# Side-chain chemistry of a nanobody interface with a yeast UBX domain

A protein surface crowded with acidic and basic side chains is hard to bind. Each charged group that becomes buried loses water and needs a replacement partner, and there is little hydrophobic surface to offset the cost. Such a site is the target here, on the UBX domain of *Saccharomyces cerevisiae* UBX domain-containing protein 7.

Target sequence: LHSSKCVLQIRMTDGKTLKHEFNSSETLNDVRKWVDVNRTDGDCPYSFHRGIPRVTFKDSDELKTLETLELTPRSALLL

Starting nanobody (VHH): ELQLVESGGGLVQAGGSLTVSCAASGRLSDFYMTAWSRQAPGKERELVAGIFSGGSTAYADTVKGRFTISRDNAKNTLYLQMNSLKPEDTAMYYCAARKGPYGRRGRPFEYWGQGTQVTVSG

In silico complex, binder last:
Amino acid sequence: LHSSKCVLQIRMTDGKTLKHEFNSSETLNDVRKWVDVNRTDGDCPYSFHRGIPRVTFKDSDELKTLETLELTPRSALLL
Amino acid sequence: ELQLVESGGGLVQAGGSLTVSCAASGRLSDFYMTAWSRQAPGKERELVAGIFSGGSTAYADTVKGRFTISRDNAKNTLYLQMNSLKPEDTAMYYCAARKGPYGRRGRPFEYWGQGTQVTVSG
């Protein structure tokens, strides 16, 4: 499925999950801004992690689009 | 409290290079992220390059390999070296700073300059 949209499920450090639909052209930084507003597990620093394939996203990924990061059309991330 | 002033914009031919600068009234390494954003007429503002407090950098896909962000902490100045410029790079370029890295009380970029115009002619 090729889509202009990307659905992310984001598991917070307390085990609870956020779900939100982004445009595929948005960046990991845009996801971070949304998570920072919506998270309920405190305000400690975090990195984004993908379990399959196993990836920890780095500073250099921050301005890449969700499409470039291969997170479309949907993915699960952990904090 | 932080003031940011951009300079160095101008007219350049496609394929050319240009460096824009951002003078800051304070220490940029104290901020979680400092960045260059741009806005072309009729388009949304987009972040094109960022440098984190520890010195790591990030680039938008549209400028990867062509633009280099750097920071001179002694001069409190942020730079964007732009190479292989294209007409699509024509925009007002803004310097921005985000103070904190954190969570639900994190903020969008709080400090912005007034911008410097870069025009790339084909």

Residues are numbered sequentially along each chain, not by an antibody scheme. All structures and binding outcomes are computational estimates, and none has been measured. Each mutant is built on the baseline, the best design up to that point, and is compared with it.

## CDR2 and CDR3 contacts

T57N/Y102M changes binder Thr57 in CDR2, which grazes target Asp59 and Ser60, and binder Tyr102 in CDR3, which rests against target Asp43. The mutant ranks far lower than the starting design. No reliable complex is predicted, so contacts cannot show which substitution is responsible.

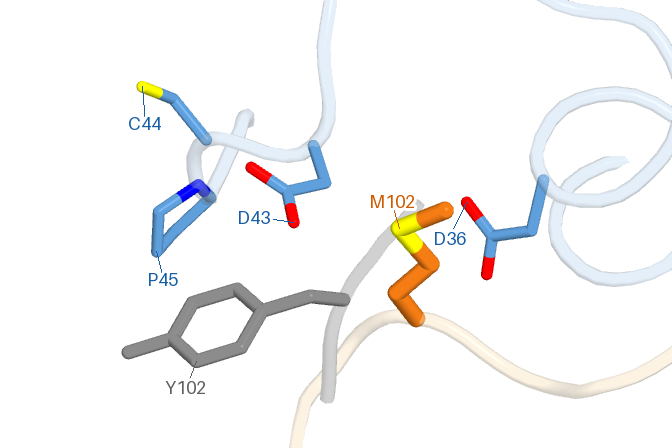
Y102M is shown with target Asp36, Asp43, Cys44 and Pro45; in close-ups the old side chain is gray, the new one orange and target residues blue. The close-ups each come from a single predicted structure, whose polar contacts are dashed; the description keeps to bonds found in a majority of the models.

R104S replaces a CDR3 arginine that only brushes target Asp36 and Val37. Predicted binding is slightly improved, and the mutant becomes the baseline. The serine has no stable partner on the target, leaving the small gain unexplained.

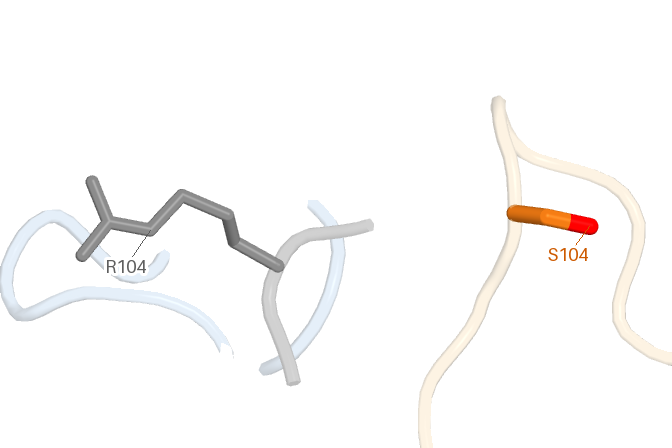
R104S is shown with the old binder overlaid on the new pose and no target residue close enough to draw.

In F52N/P108A, the binder gives up Phe52, which lies against target Asp59 and Glu62, and Pro108, which contacts target Lys33. The modelled interaction gets much weaker. The nanobody cannot be placed with confidence, possibly because both loops lose a ring that supplied contact surface.

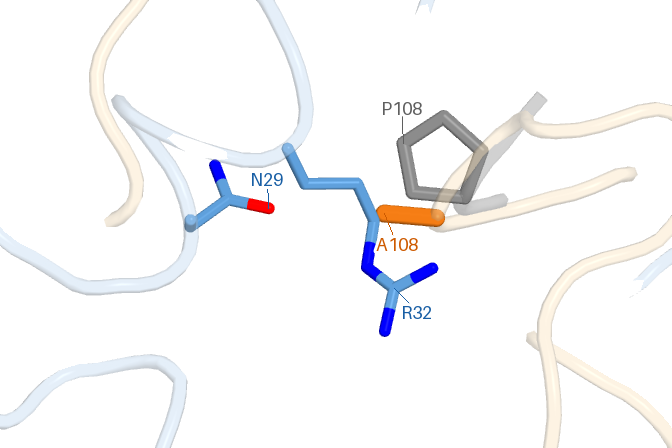
P108A is shown with target Asn29 and Arg32, with the old binder overlaid on the new pose.

P108D puts a carboxylate in place of the CDR3 proline that leans on target Lys33. This substitution is predicted to boost binding and is carried forward. Binder Asp108 forms a salt bridge with the same lysine, which suggests that an opposite charge suits it better than nonpolar contact alone.

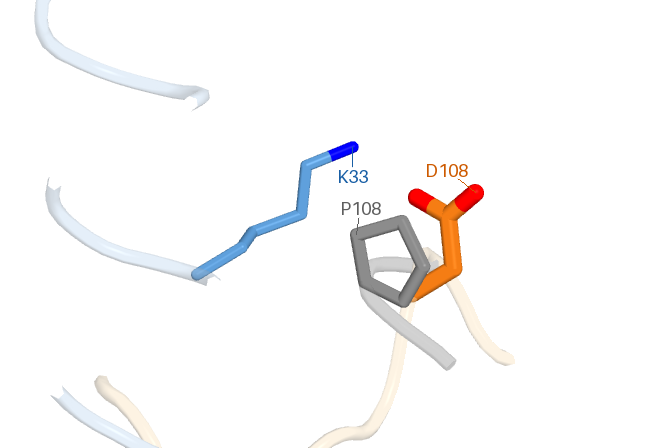
P108D is shown with target Lys33.

F52Y/D108P adds a hydroxyl to the binder ring beside target Asp59 and Glu62, and returns the aspartate paired with target Lys33 to proline. Predicted binding is greatly reduced, and no dependable pose emerges. Proline cannot form the salt bridge, but the tyrosine may also contribute to the loss.

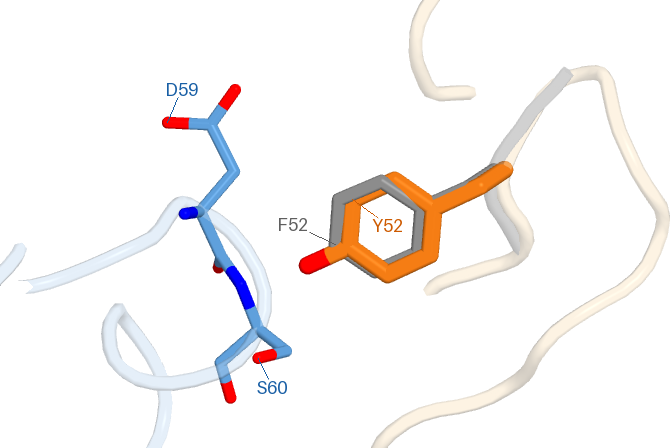
F52Y is shown with target Asp59 and Ser60, with the old binder overlaid on the new pose.

S53R introduces a long, basic side chain at a CDR2 serine with no persistent target contact. Predicted binding is essentially unchanged, and the baseline stands. The arginine also finds no partner, probably explaining why it is tolerated. Elsewhere, binder Tyr102 leaves target Asp36 and gains target Cys44 and Pro45, while binder Asp108 loses its salt bridge.

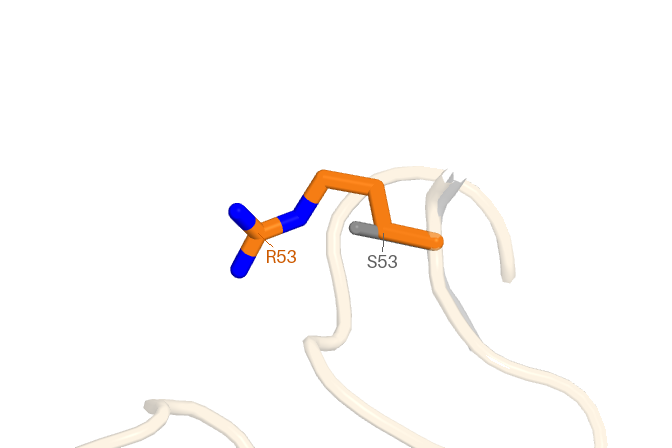
S53R is shown with no target residue close enough to draw.

## Around target Asp59, Glu62 and Leu63

F52Y, now alone, alters the binder phenylalanine lying against target Asp59 and Glu62. The mutant ranks lower. Tyrosine keeps only the Asp59 contact, perhaps because its hydroxyl needs extra room and shifts the binder. Consistent with a shift, binder Asp61 trades its hydrogen bonds to target Thr65 for contact with target Lys64, and binder Tyr102 leaves target Asp36.

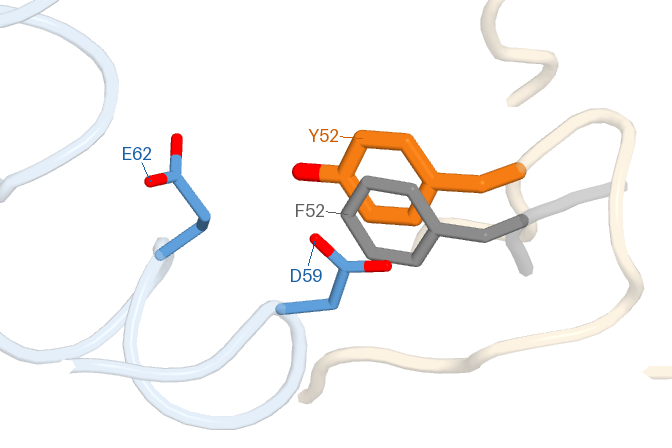
F52Y is shown with target Asp59 and Glu62.

Y102R exchanges a CDR3 tyrosine that, in the current baseline, rests on target Arg32 and Asp36. The change is expected to hurt. The new arginine forms salt bridges with target Asp59 and Glu62 but also sits against the like-charged target Arg32. Binder Phe52 loses target Glu62, and binder Ser56 loses its packing against target Asp59. Repulsion and disturbed CDR2 packing plausibly outweigh the salt bridges and the contacts gained elsewhere.

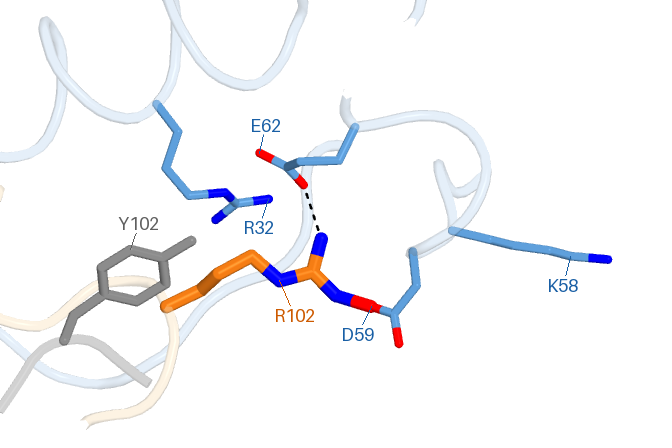
Y102R is shown with target Arg32, Lys58, Asp59 and Glu62, with the old binder overlaid on the new pose.

A58D/D108Q charges binder Ala58, which nestles against target Ser60 and Leu63, and neutralizes the binder aspartate paired with target Lys33. Together they are predicted to diminish binding sharply, and the pose becomes uncertain. A carboxylate is probably ill suited to a leucine among acidic neighbors, and glutamine cannot form an ion pair, but the two effects cannot be separated.

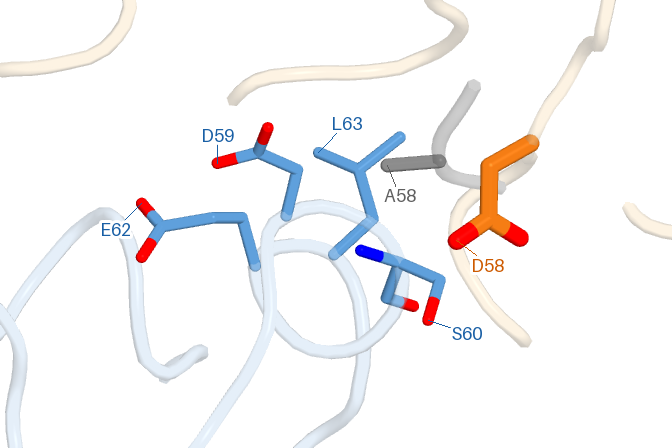
A58D is shown with target Asp59, Ser60, Glu62 and Leu63.

F52A reduces the binder side chain covering target Asp59 and Glu62 to a methyl group. The modelled interaction gets far weaker, with no convincing complex. This single substitution implicates the ring itself, which likely provides a broad surface for the methylene groups of the acidic side chains.

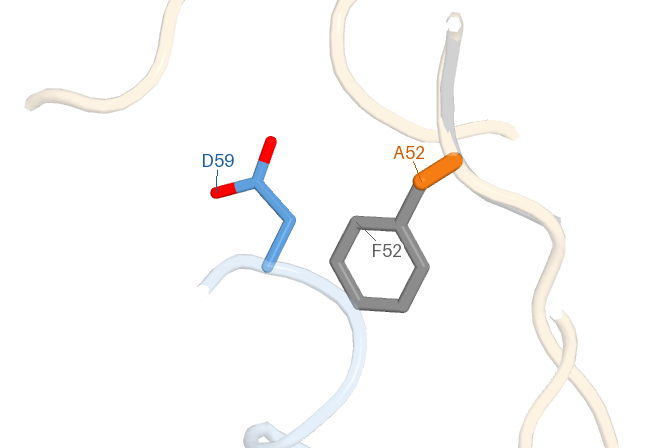
F52A is shown with target Asp59, with the old binder overlaid on the new pose.

A58F/R105K enlarges the binder alanine next to target Ser60 and Leu63 and conservatively replaces a CDR3 arginine that lacks a steady partner. This mutant ranks much lower and has no reliable pose. Phenylalanine could in principle complement a leucine, so crowding is a plausible cause, although R105K is not tested alone.

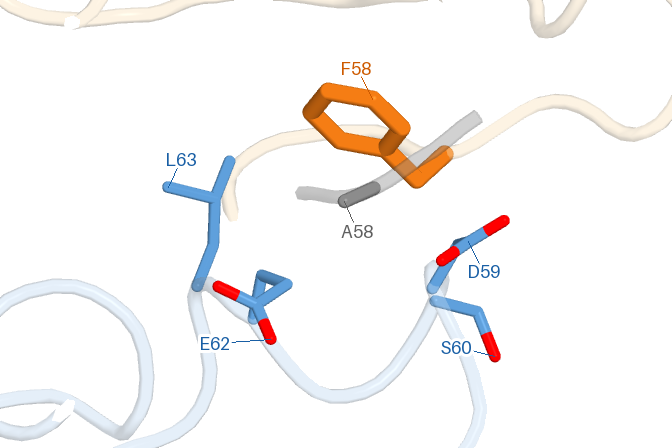
A58F is shown with target Asp59, Ser60, Glu62 and Leu63.

A58H places an imidazole where the binder's methyl group meets target Ser60 and Leu63. Predicted binding is strongly reduced. No trustworthy complex is available to inspect, but the loss belongs to this position alone and suggests that there is too little room for a ring.

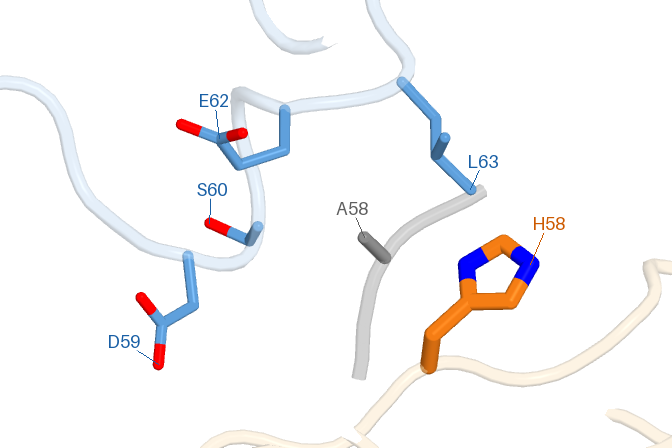
A58H is shown with target Asp59, Ser60, Glu62 and Leu63.

S56L/R105N replaces binder Ser56, which touches and hydrogen-bonds to target Asp59, along with the unengaged binder Arg105. The pair is expected to hurt severely, and the binding mode is left undefined. Leucine would present a bulky hydrocarbon to a carboxylate that had a hydroxyl partner, a likely cause that this double mutant cannot prove.

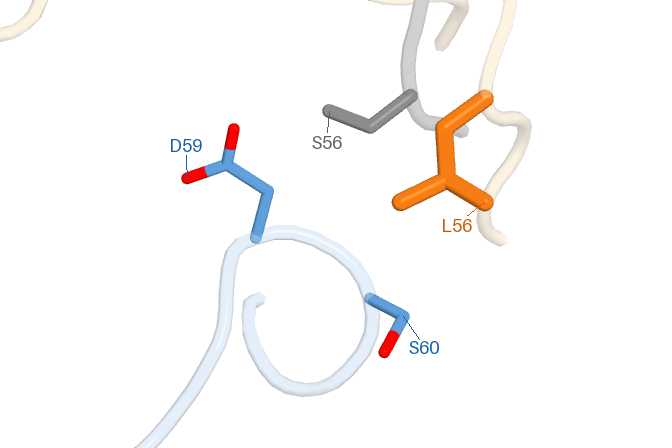
S56L is shown with target Asp59 and Ser60.

## The loops facing the target helices and Asp43

Y102D/G106K changes two CDR3 residues: the tyrosine against target Arg32 and Asp36, and a glycine that skims target Val37. The modelled interaction gets stronger, and both substitutions enter the baseline. Binder Asp102 only grazes target Asp43, and binder Lys106 only grazes target Val37. These contacts do not explain the gain, and neither substitution can take sole credit.

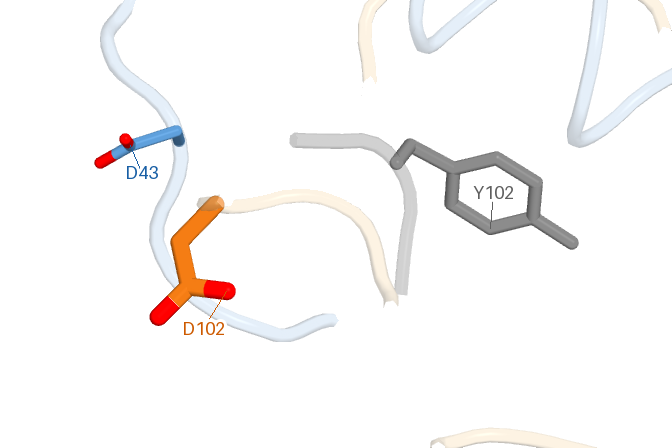
Y102D is shown with target Asp43, with the old binder overlaid on the new pose.

R98H replaces the CDR3 arginine that forms a salt bridge with target Asp36. The mutant ranks about level with the baseline and is not retained. Histidine makes no lasting contact, but other CDR3 residues may compensate. Binder Pro101 meets target Asp43, the binder Gly103 backbone hydrogen-bonds to that aspartate, and binder Arg107 hydrogen-bonds to the backbone of target Asp36. A close approach between binder Lys64 and target Lys64 also disappears.

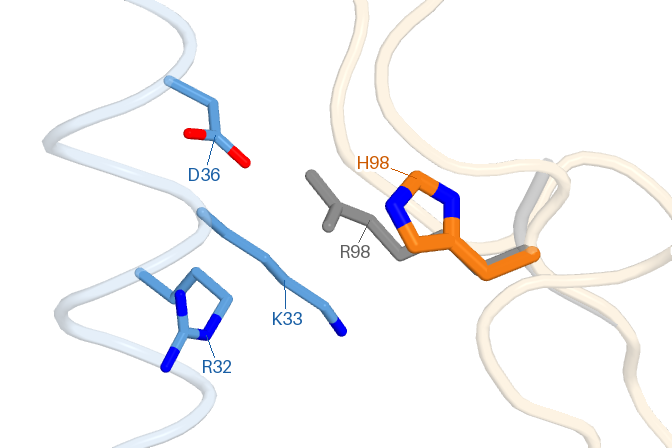
R98H is shown with target Arg32, Lys33 and Asp36.

A58Q puts a flexible, neutral amide at the binder alanine adjoining target Ser60 and Leu63. It is predicted to diminish binding greatly, and the nanobody has no well-defined placement. Since acidic, aromatic and amide replacements all accompany large losses, size is the simplest shared explanation.

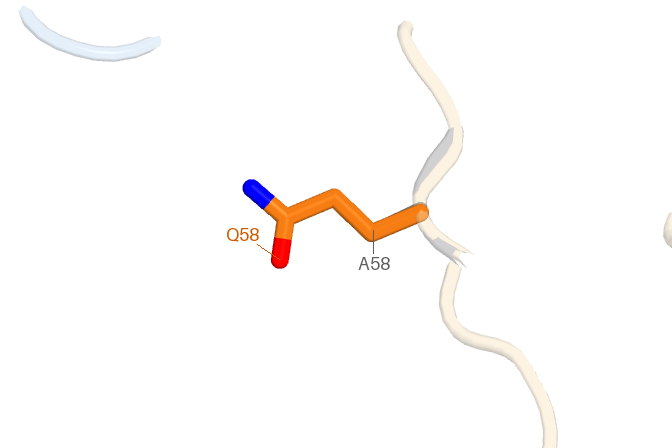
A58Q is shown with the old binder overlaid on the new pose and no target residue close enough to draw.

D102Y/D108L exchanges two CDR3 aspartates, the first brushing target Asp43 and the second paired with target Lys33. Predicted binding is much reduced, and no credible pose results. Leucine's inability to pair with the lysine may matter, as may restoring the tyrosine in a loop that now carries Lys106.

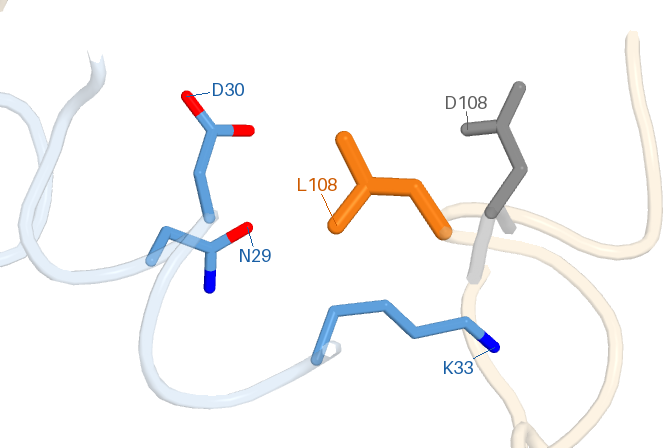
D108L is shown with target Asn29, Asp30 and Lys33.

F52Y/T57H modifies the CDR2 phenylalanine against target Asp59 and Glu62 and the CDR2 threonine that lightly touches target Asp59 and Ser60. The mutant ranks far lower, with an unreliable pose. F52Y alone costs less, so histidine may add to the penalty, although that comparison spans different baselines.

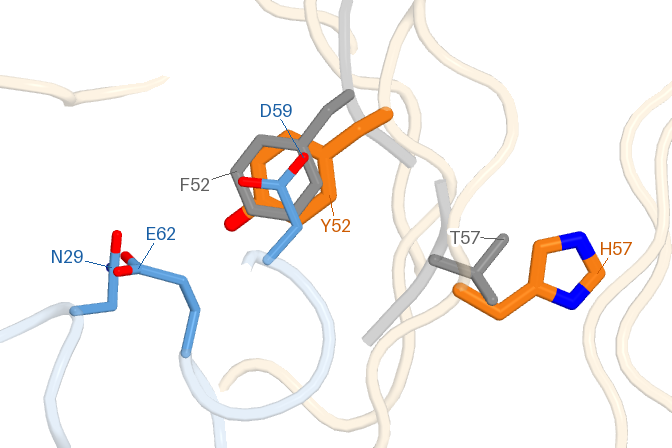
F52Y/T57H is shown with target Asn29, Asp59 and Glu62.

R98Y/S104R replaces the binder arginine paired with target Asp36 and restores arginine at binder Ser104, which has no stable contact. The combination is expected to help and becomes the baseline. Binder Tyr98 lies against target Lys33 and hydrogen-bonds to target Asp36, while binder Arg104 just reaches target Asp43. Binder Pro101 gains contact with target Asp36 and Asp43, and binder Glu110 takes over the Lys33 salt bridge from Asp108. Packing is lost between binder Met33 and target Leu63, and between binder Asp61 and target Thr68. Tyrosine may suit this helix by engaging both a basic and an acidic residue, but its contribution is not isolated.

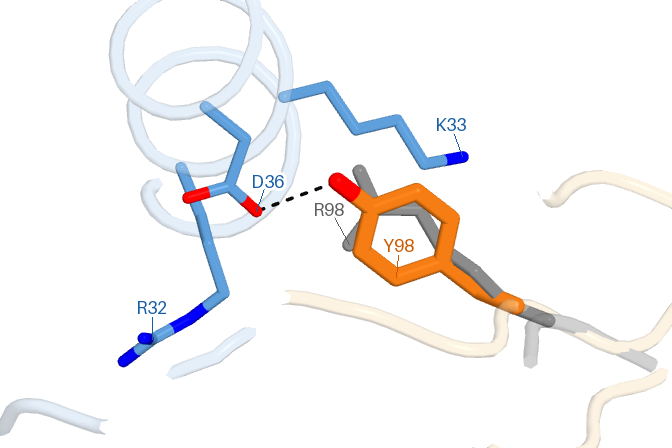
R98Y is shown with target Arg32, Lys33 and Asp36.

## The interface as a whole

The best design carries R98Y/Y102D/G106K/P108D, with position 104 back to arginine. It ranks far higher than the starting nanobody, and its interface is predicted with confidence.

Final sequence: ELQLVESGGGLVQAGGSLTVSCAASGRLSDFYMTAWSRQAPGKERELVAGIFSGGSTAYADTVKGRFTISRDNAKNTLYLQMNSLKPEDTAMYYCAAYKGPDGRRKRDFEYWGQGTQVTVSG

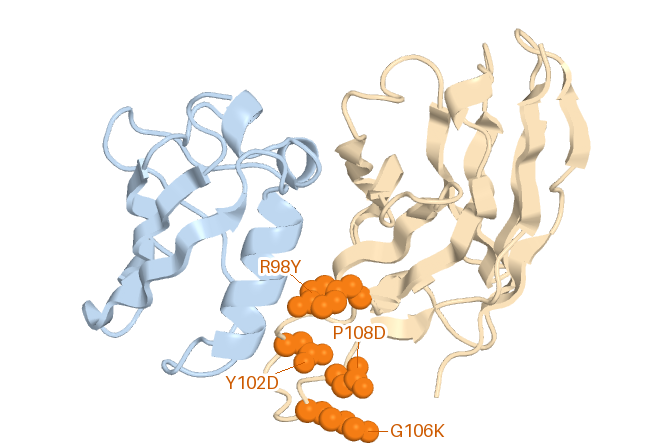
The final complex is shown with the target pale blue, the binder pale orange and side chains that differ from the start as orange spheres.

The predictions favor a closely fitted CDR2, with phenylalanine at binder position 52 against target Asp59 and Glu62, and alanine at 58 against target Ser60 and Leu63. On less direct evidence, they also favor serine at 56 as a hydrogen-bond donor to target Asp59. Binder Leu47 contacts target Leu63, binder Asp61 hydrogen-bonds to target Thr68, and binder Tyr32 hydrogen-bonds to target Arg32, although no mutant tests these positions.

In CDR3, the predictions favor a carboxylate within reach of target Lys33, supplied by binder position 108 or 110. Binder Tyr98 is favored together with Arg104, and Asp102 together with Lys106, whereas a salt bridge to target Asp36 appears dispensable. The models argue against enlarging binder Ala58, removing or hydroxylating the Phe52 ring, and placing arginine at 102 beside target Arg32, where even new salt bridges leave predicted binding reduced.